# Side-chain substitutions in a nanobody against an actinomycete response regulator

The target is a response regulator transcription factor from Actinomycetes, and the sequence used here may represent just one domain of it.

Target sequence: MTSGRRVVAPDVALLVSAGSPSPFTPREAEILAPAAEGEGPAETAGRLHLSTGTVRNHLLAAVQKTGARNRLDAIRIARRKGWL

The site is mostly helical. It includes nonpolar residues such as the target's Leu32, Pro41, Leu59, Leu60 and Val63, polar ones such as Thr52 and Asn57, and the positively charged Arg56 and Arg71. Arg69 and Asn70 lie in a loop.

The binder is a 112-residue nanobody with three variable loops, CDR1 to CDR3, on a supporting framework. Residues are numbered sequentially along each chain, not by an antibody scheme.

Starting nanobody: EVQLVESGGGLVQAGGSLRLSCVASGIIVSENELAWYRQPPGNERDWVATIWGDTLEYADSVKGRFTVSRDNAKNTLYLQMNSLEPEDTATYYCWDDYDGIWGQGTLVTVSS

The two are predicted to dock like this:
Amino acid sequence: MTSGRRVVAPDVALLVSAGSPSPFTPREAEILAPAAEGEGPAETAGRLHLSTGTVRNHLLAAVQKTGARNRLDAIRIARRKGWL
Amino acid sequence: EVQLVESGGGLVQAGGSLRLSCVASGIIVSENELAWYRQPPGNERDWVATIWGDTLEYADSVKGRFTVSRDNAKNTLYLQMNSLEPEDTATYYCWDDYDGIWGQGTLVTVSS
């Protein structure tokens, strides 16, 4: 990729993400990404200097915003939509 | 079909105690990650506690006052709530994370 804006693979991936904005707040995205890699809520809380309850509540919000059944389903939906 | 049915809610004065039950069917409570959430009037659901295997986690606001336990023979999850405060007033829900199933909720009202 060159330094220009119109570069190949990353721009294509962005376009494929369907041009719909992510429904996640920055904090929700910051919490959901580690969860997608298998990190537990308590571990994420420690790394981000949050309470475990804050992390679990944000994960629930992400589940609700994606219309998912649970955390794993929310992660699958978010990846398919390009929101992670 | 998975079902969770909460009971044991009611009106209690501050400082009092209640024990909530969540009777499960279609799952085995000792094998699933189960949690208690609560929804104060006009607010979002708020995590209270989680149990899976031998692991127990509690929200900071309830540590030392609430205890989660289960009775495998009755396939039932319990939440023992002691030293109740008006801020504990909420509808309490049992949650099965794997199946994405909520119970119907049981209302706890703590009067001052």

Every structure and every change in binding described here is a computed prediction, unconfirmed by measurement. A script chooses the substitutions, and each candidate is built from and compared with the working design, the best one so far. The starting nanobody has no reliably modelled position on the target.

## Candidate 1: Thr50Met, Glu57Ser and Tyr98Val

When you put Thr50Met, Glu57Ser and Tyr98Val into the binder, predicted affinity falls. In CDR2, a small polar side chain becomes a longer nonpolar one and a negative charge disappears, while CDR3 loses an aromatic ring. Neither design settles into a dependable binding position, so contacts cannot explain the loss. The starting nanobody remains the working design.

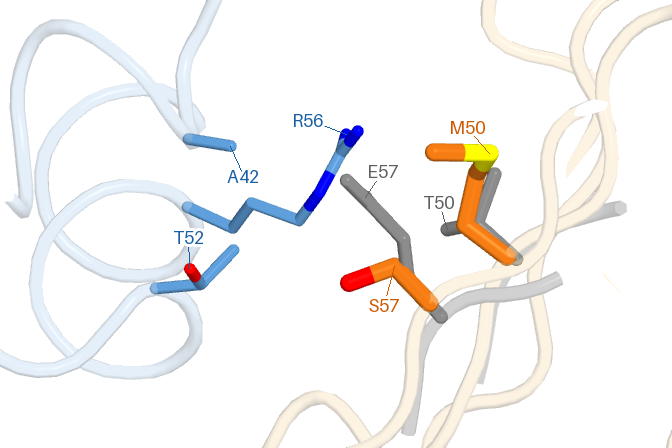
Glu57Ser and Thr50Met near the target's Ala42, Thr52 and Arg56, with old side chains in gray, new ones in orange and target residues in blue. Only one of the repeated predictions is pictured each time, with dashes for its possible hydrogen bonds; the description keeps to bonds found in a majority of the models.

## Candidate 2: Leu34Met

Following Leu34Met, the binder is expected to bind about as tightly as the working design. This CDR1 substitution trades a branched hydrophobic side chain for a flexible one of similar size, a conservative exchange. The binder's placement stays uncertain, and the substitution is not kept.

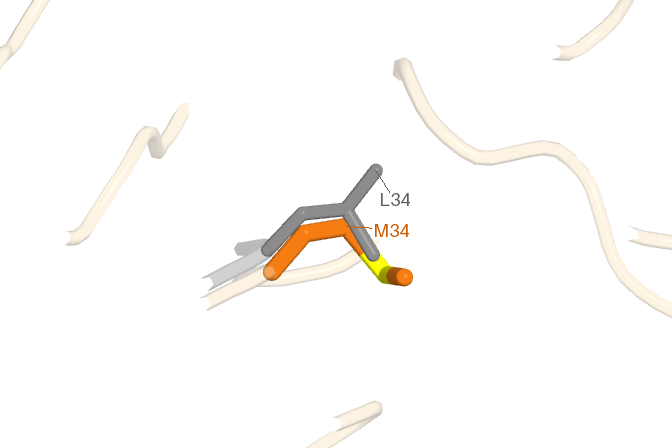
Leu34Met, with no target residue close enough to be drawn.

## Candidate 3: Trp52Gln

The predicted effect of Trp52Gln on affinity is beneficial. Replacing a bulky CDR2 ring with a smaller polar amide gives a binder that can be placed on the target. Yet Gln52 makes no consistent contact with it, so the gain appears indirect: the tryptophan may have obstructed the approach or favored another loop shape. Trp52Gln is carried forward.

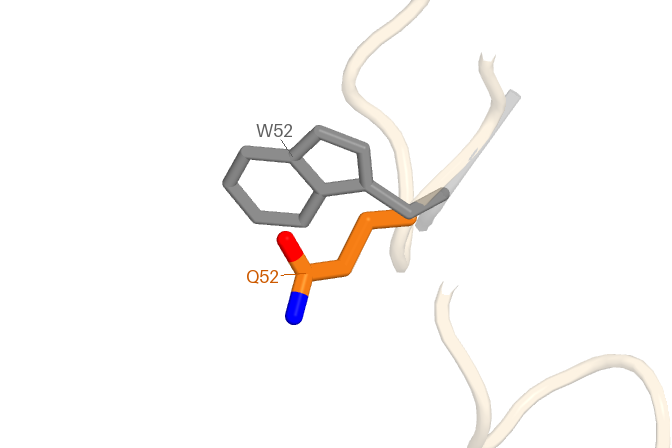
Trp52Gln, with no target residue near enough to appear.

## Candidate 4: Thr50Phe

The predicted affinity of the Thr50Phe variant comes out behind that of the working design. The binder's Thr50, in CDR2, rests against the target's Arg56, whereas with phenylalanine the binding position becomes uncertain. Aromatic rings can stack well on arginine, but this spot may lack room for one. Threonine stays.

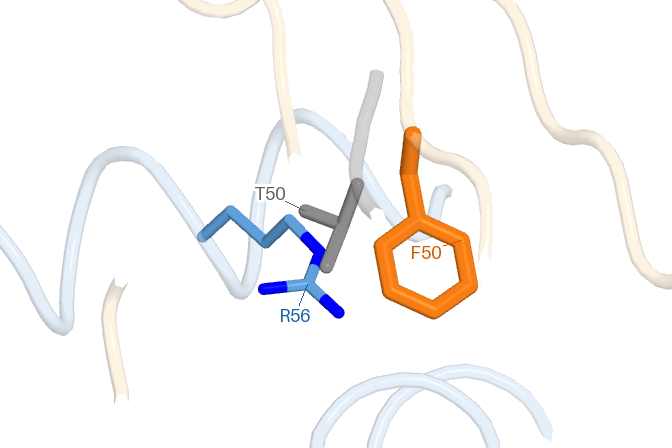
Thr50Phe beside the target's Arg56.

## Candidate 5: Gly100Arg

After Gly100Arg, the binder is predicted to hold the target much more loosely. The binder's Gly100, in CDR3, only grazes the target's Arg69 and Asn70, and the arginine variant has no well-defined placement. A plausible cause is repulsion, since the new positive charge would arrive near the target's Arg69 and Arg71. The substitution is dropped.

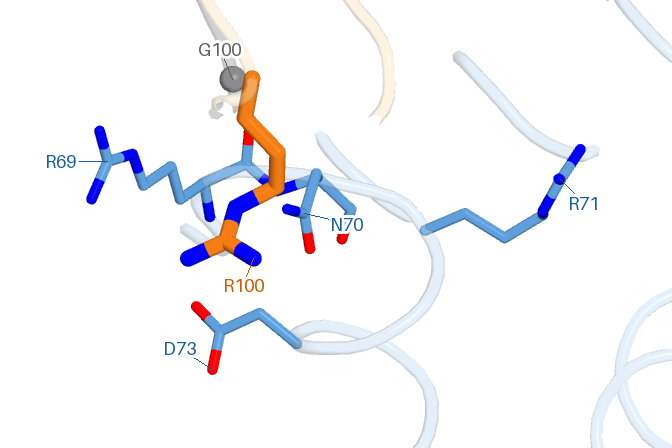
Gly100Arg laid onto the earlier design's pose, near the target's Arg69, Asn70, Arg71 and Asp73.

## Candidate 6: Asp97Glu, Tyr98Asp and Gly100Trp

When you put Asp97Glu, Tyr98Asp and Gly100Trp into CDR3, predicted affinity rises sharply. The binder shifts on the target. Where glycine offered no side chain, Trp100 nestles among the target's Leu32, Ala35, Leu59, Val63, Arg71 and Ala74. A broad, uncharged ring suits this largely hydrophobic pocket and can lie along the nonpolar stem of an arginine.

Several polar contacts are given up. The binder's Asp97 had a salt bridge to the target's Arg71 and a backbone hydrogen bond to Asn70, while the longer Glu97 leans on the target's Pro41. The binder's Tyr98 also had a backbone hydrogen bond to Asn70, while Asp98 only brushes Arg71.

Elsewhere, the binder's Glu33 leaves the target's Arg71, and its Trp47 leaves the target's Thr52. In return, the binder's Arg45 meets Leu60, its Ile101 meets Asn70, and its Asp99 forms a backbone-to-backbone hydrogen bond with Arg71. Filling the pocket is the likeliest source of the gain, although the substitutions are not tested separately. All three are carried forward.

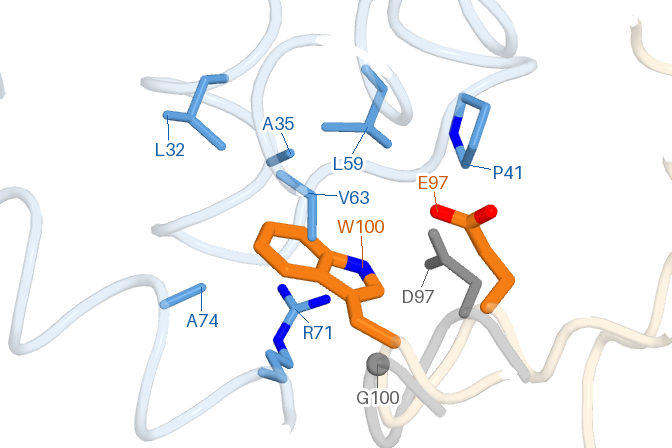
Gly100Trp and Asp97Glu, with the old binder laid onto the new pose, among the target's Leu32, Ala35, Pro41, Leu59, Val63, Arg71 and Ala74.

## Candidate 7: Asn32Tyr, Asp98Tyr and Trp100Gly

Following Asn32Tyr, Asp98Tyr and Trp100Gly, the binder is expected to bind less tightly. Its CDR1 position 32 makes no lasting target contact with either side chain. The other two substitutions restore starting residues, and the binder shifts toward its earlier arrangement: Gly100 merely skims the target's Arg69, and Tyr98 regains its backbone hydrogen bond to Asn70.

The binder's Glu33 and Trp47 return to the target's Arg71 and Thr52, and its Glu97 trades Pro41 for a backbone hydrogen bond to Asn70. The Arg45 and Asp99 contacts on the binder side disappear. The recovered contacts seem not to make up for an empty pocket, and none of the substitutions is kept.

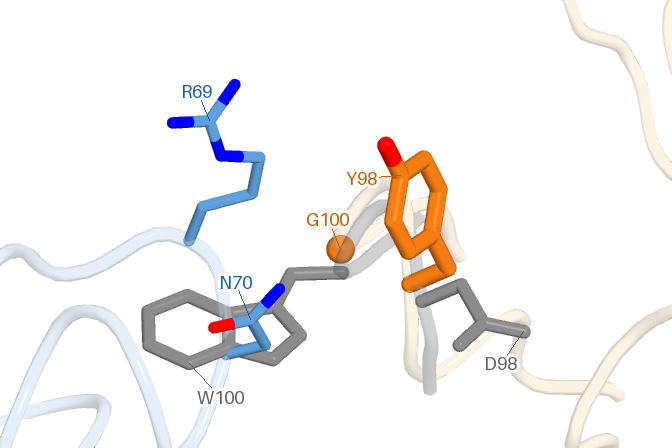
Trp100Gly and Asp98Tyr, with the old binder laid onto the new pose, near the target's Arg69 and Asn70.

## Candidate 8: Asp99Gly

The predicted effect of Asp99Gly on affinity is strongly detrimental. The binder's Asp99 hydrogen-bonds to the target's Arg71 through the backbones of both residues. Glycine has the same backbone atoms, yet the variant cannot be placed reliably. Its flexibility may loosen CDR3 right beside Trp100, and losing a negative charge near arginine may add to the cost. Aspartate stays.

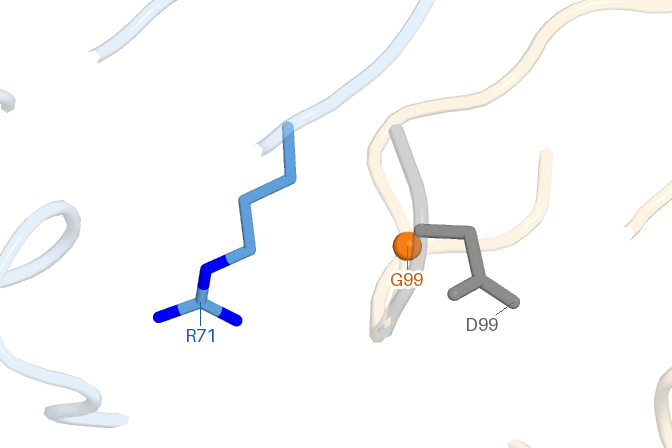
Asp99Gly beside the target's Arg71.

## Candidate 9: Glu33Asp, Glu97Tyr and Ile101Thr

The variant with Glu33Asp, Glu97Tyr and Ile101Thr comes out far behind in predicted affinity. In the working design, Glu33 of CDR1 forms a salt bridge with the target's Arg56, while Glu97 and Ile101 touch the target's Pro41 and Asn70. The variant has no settled position. Aspartate may be too short for the bridge, tyrosine too bulky, or threonine too small, but these causes cannot be separated. All three are discarded.

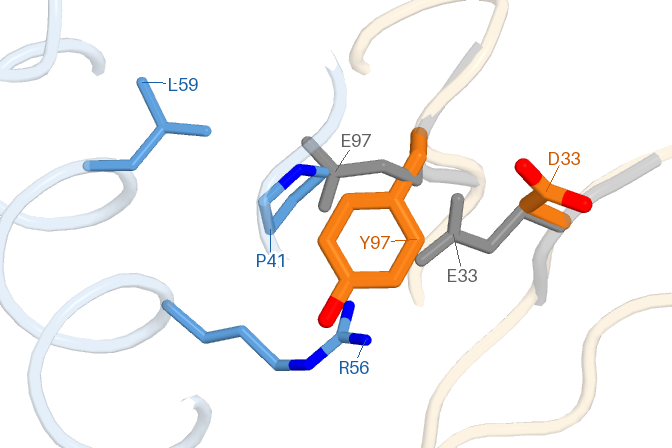
Glu97Tyr and Glu33Asp laid onto the earlier design's pose, near the target's Pro41, Arg56 and Leu59.

## Candidate 10: Asp99Tyr

After Asp99Tyr, the binder is predicted to hold the target more loosely. Tyr99 keeps the backbone hydrogen bond to the target's Arg71, so the contacts do not explain the decline. Both tyrosine and glycine remove a negative charge, which suggests that aspartate helps through longer-range attraction or by shaping the loop. The working design is unchanged.

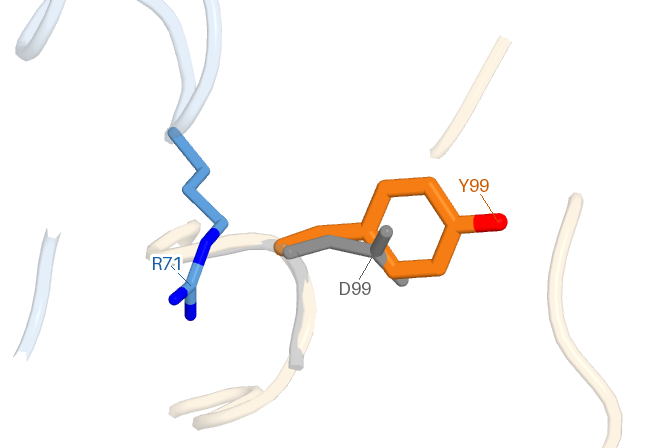
Asp99Tyr beside the target's Arg71.

## Candidate 11: Glu57Asn

When you put Glu57Asn into the binder, predicted affinity falls steeply. The binder's Glu57, in CDR2, lies against the target's Thr52, hydrogen-bonds to it and forms a salt bridge with Arg56. With asparagine, the binding position is no longer clear. This shorter, neutral side chain cannot form the bridge, so charge and reach probably both matter. Glutamate stays.

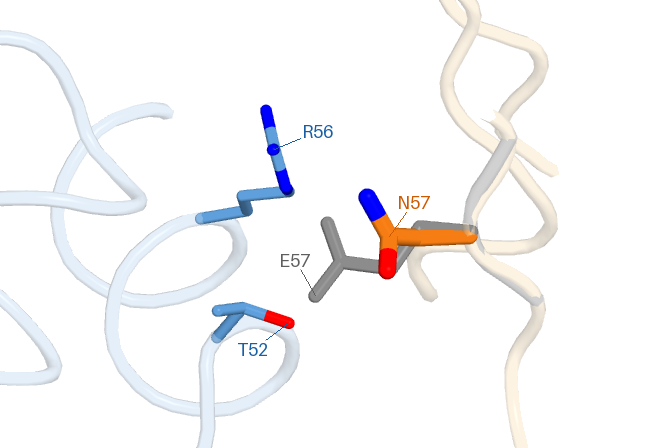
Glu57Asn laid onto the earlier design's pose, near the target's Thr52 and Arg56.

## Candidate 12: Thr50Pro, Glu97Gln and Asp98Asn

Following Thr50Pro, Glu97Gln and Asp98Asn, the binder is expected to bind far less tightly. The original residues touch the target's Arg56, Pro41 and, lightly, Arg71, respectively, whereas the variant has no dependable placement. Proline may distort the CDR2 backbone, and the two amides remove negative charge facing an arginine-rich site. Either could contribute, and the set is dropped.

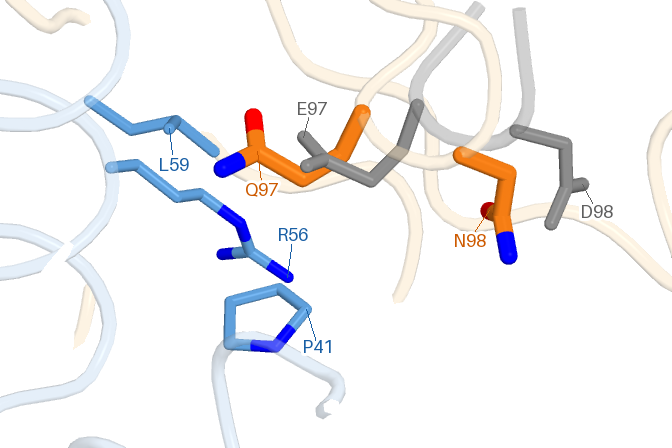
Glu97Gln and Asp98Asn near the target's Pro41, Arg56 and Leu59.

## Candidate 13: Glu33Trp, Thr50Gln and Trp100Gly

Together, Glu33Trp, Thr50Gln and Trp100Gly have a strongly detrimental predicted effect on affinity. They remove a salt bridge to the target's Arg56, lengthen another side chain touching that arginine, and take the ring out of the hydrophobic pocket. The model finds no secure position for the variant. Two parts of the interface are disturbed at once, so no single substitution can be blamed, and none is kept.

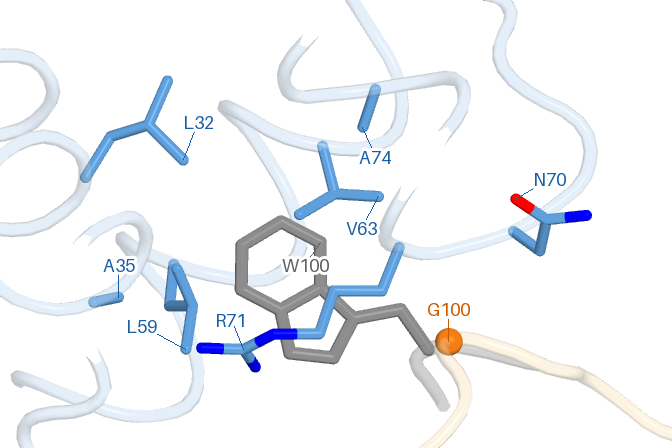
Trp100Gly laid onto the earlier design's pose, among the target's Leu32, Ala35, Leu59, Val63, Asn70, Arg71 and Ala74.

## Candidate 14: Thr50Asn, Glu97Val and Ile101Thr

The variant with Thr50Asn, Glu97Val and Ile101Thr comes out behind in predicted affinity. Asn50 still meets the target's Arg56, and Val97 touches both Pro41 and Arg56, though without glutamate's charge. Thr101 only skims the target's Arg69 and Asn70, where isoleucine sat firmly against Asn70.

Other contacts rearrange. The binder's Tyr37 replaces its Asp46 in hydrogen-bonding to the target's Asn57, and its Arg45 and Trp95 gain contacts with Gln64 and Leu59. Its Trp47, however, loses Gly53 and Arg56. The losses apparently outweigh the gains, and the set is discarded.

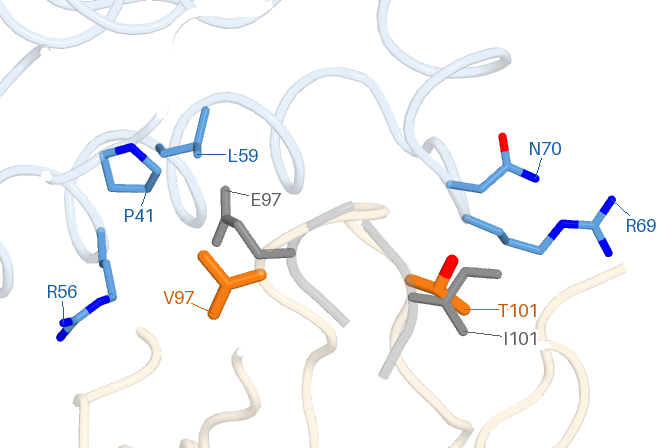
Glu97Val and Ile101Thr near the target's Pro41, Arg56, Leu59, Arg69 and Asn70.

## Candidate 15: Leu34Met and Ile101Met

After Leu34Met and Ile101Met, the binder is predicted to hold the target more tightly. Its position 34 has no consistent target contact before or after, and Met101 lies against the target's Asn70 as isoleucine did. The contacts therefore leave the gain unexplained, though flexible methionine may fit this loop more closely. Leu34Met alone was neutral, but in a design with no defined placement, so it may still contribute here. Both are carried forward.

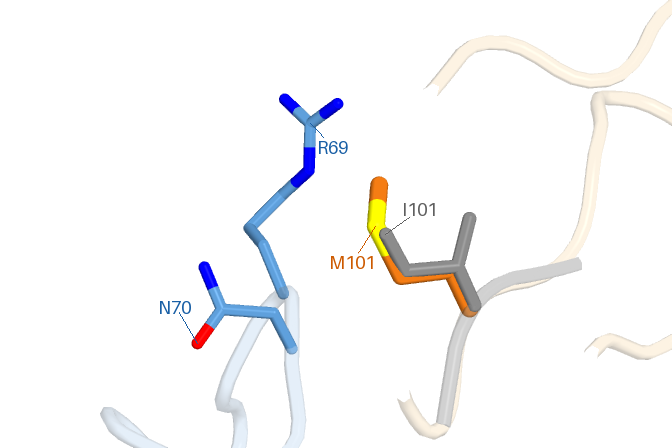
Ile101Met beside the target's Arg69 and Asn70.

## Candidate 16: Thr50His

When you put Thr50His into the binder, predicted affinity drops sharply. Threonine fits against the target's Arg56, while the histidine variant cannot be placed with confidence. As with phenylalanine, a ring seems too large for this position. Threonine stays.

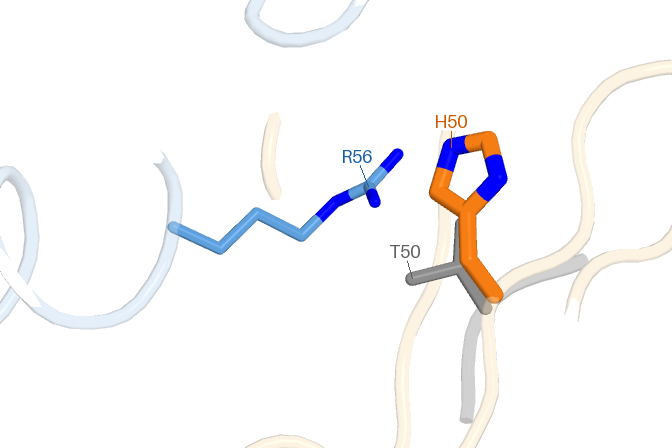
Thr50His beside the target's Arg56.

## The resulting design

Candidate 15 is the best design overall, with a confidently modelled interface and much stronger predicted binding than the starting nanobody. It carries Leu34Met, Trp52Gln, Asp97Glu, Tyr98Asp, Gly100Trp and Ile101Met.

Final nanobody: EVQLVESGGGLVQAGGSLRLSCVASGIIVSENEMAWYRQPPGNERDWVATIQGDTLEYADSVKGRFTVSRDNAKNTLYLQMNSLEPEDTATYYCWDEDDWMWGQGTLVTVSS

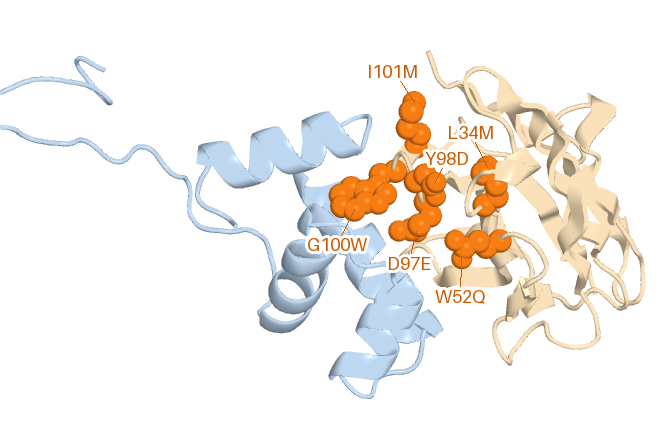
The whole final complex, with the target in pale blue, the binder in pale orange and side chains that differ from the start as orange spheres.

## What this target wants from a binder

The predictions favor a large, uncharged aromatic at binder position 100, where tryptophan fills the pocket formed by the target's Leu32, Ala35, Leu59, Val63, Arg71 and Ala74. Around it, they favor the binder's Asp99 at the backbone of Arg71, Met101 against Asn70 and Glu97 against Pro41, although positions 97 and 101 change only alongside other substitutions.

At the target's Arg56, they favor long acidic side chains, the binder's Glu33 and Glu57, with a compact Thr50 also touching the arginine. Away from direct contact, glutamine is preferred to tryptophan at binder position 52.

Unchanged binder residues complete the modelled interface. Tyr37, Arg45, Trp95 and Trp102 cover the target's Leu60, and Trp102 also reaches Gln64. Trp47 lies against the target's Gly53 and Arg56 and makes a backbone hydrogen bond to Asn57.

The predictions argue against rings at binder position 50, against losing the acidic side chain at 57 or 99, and against either a positive charge or an empty pocket at 100.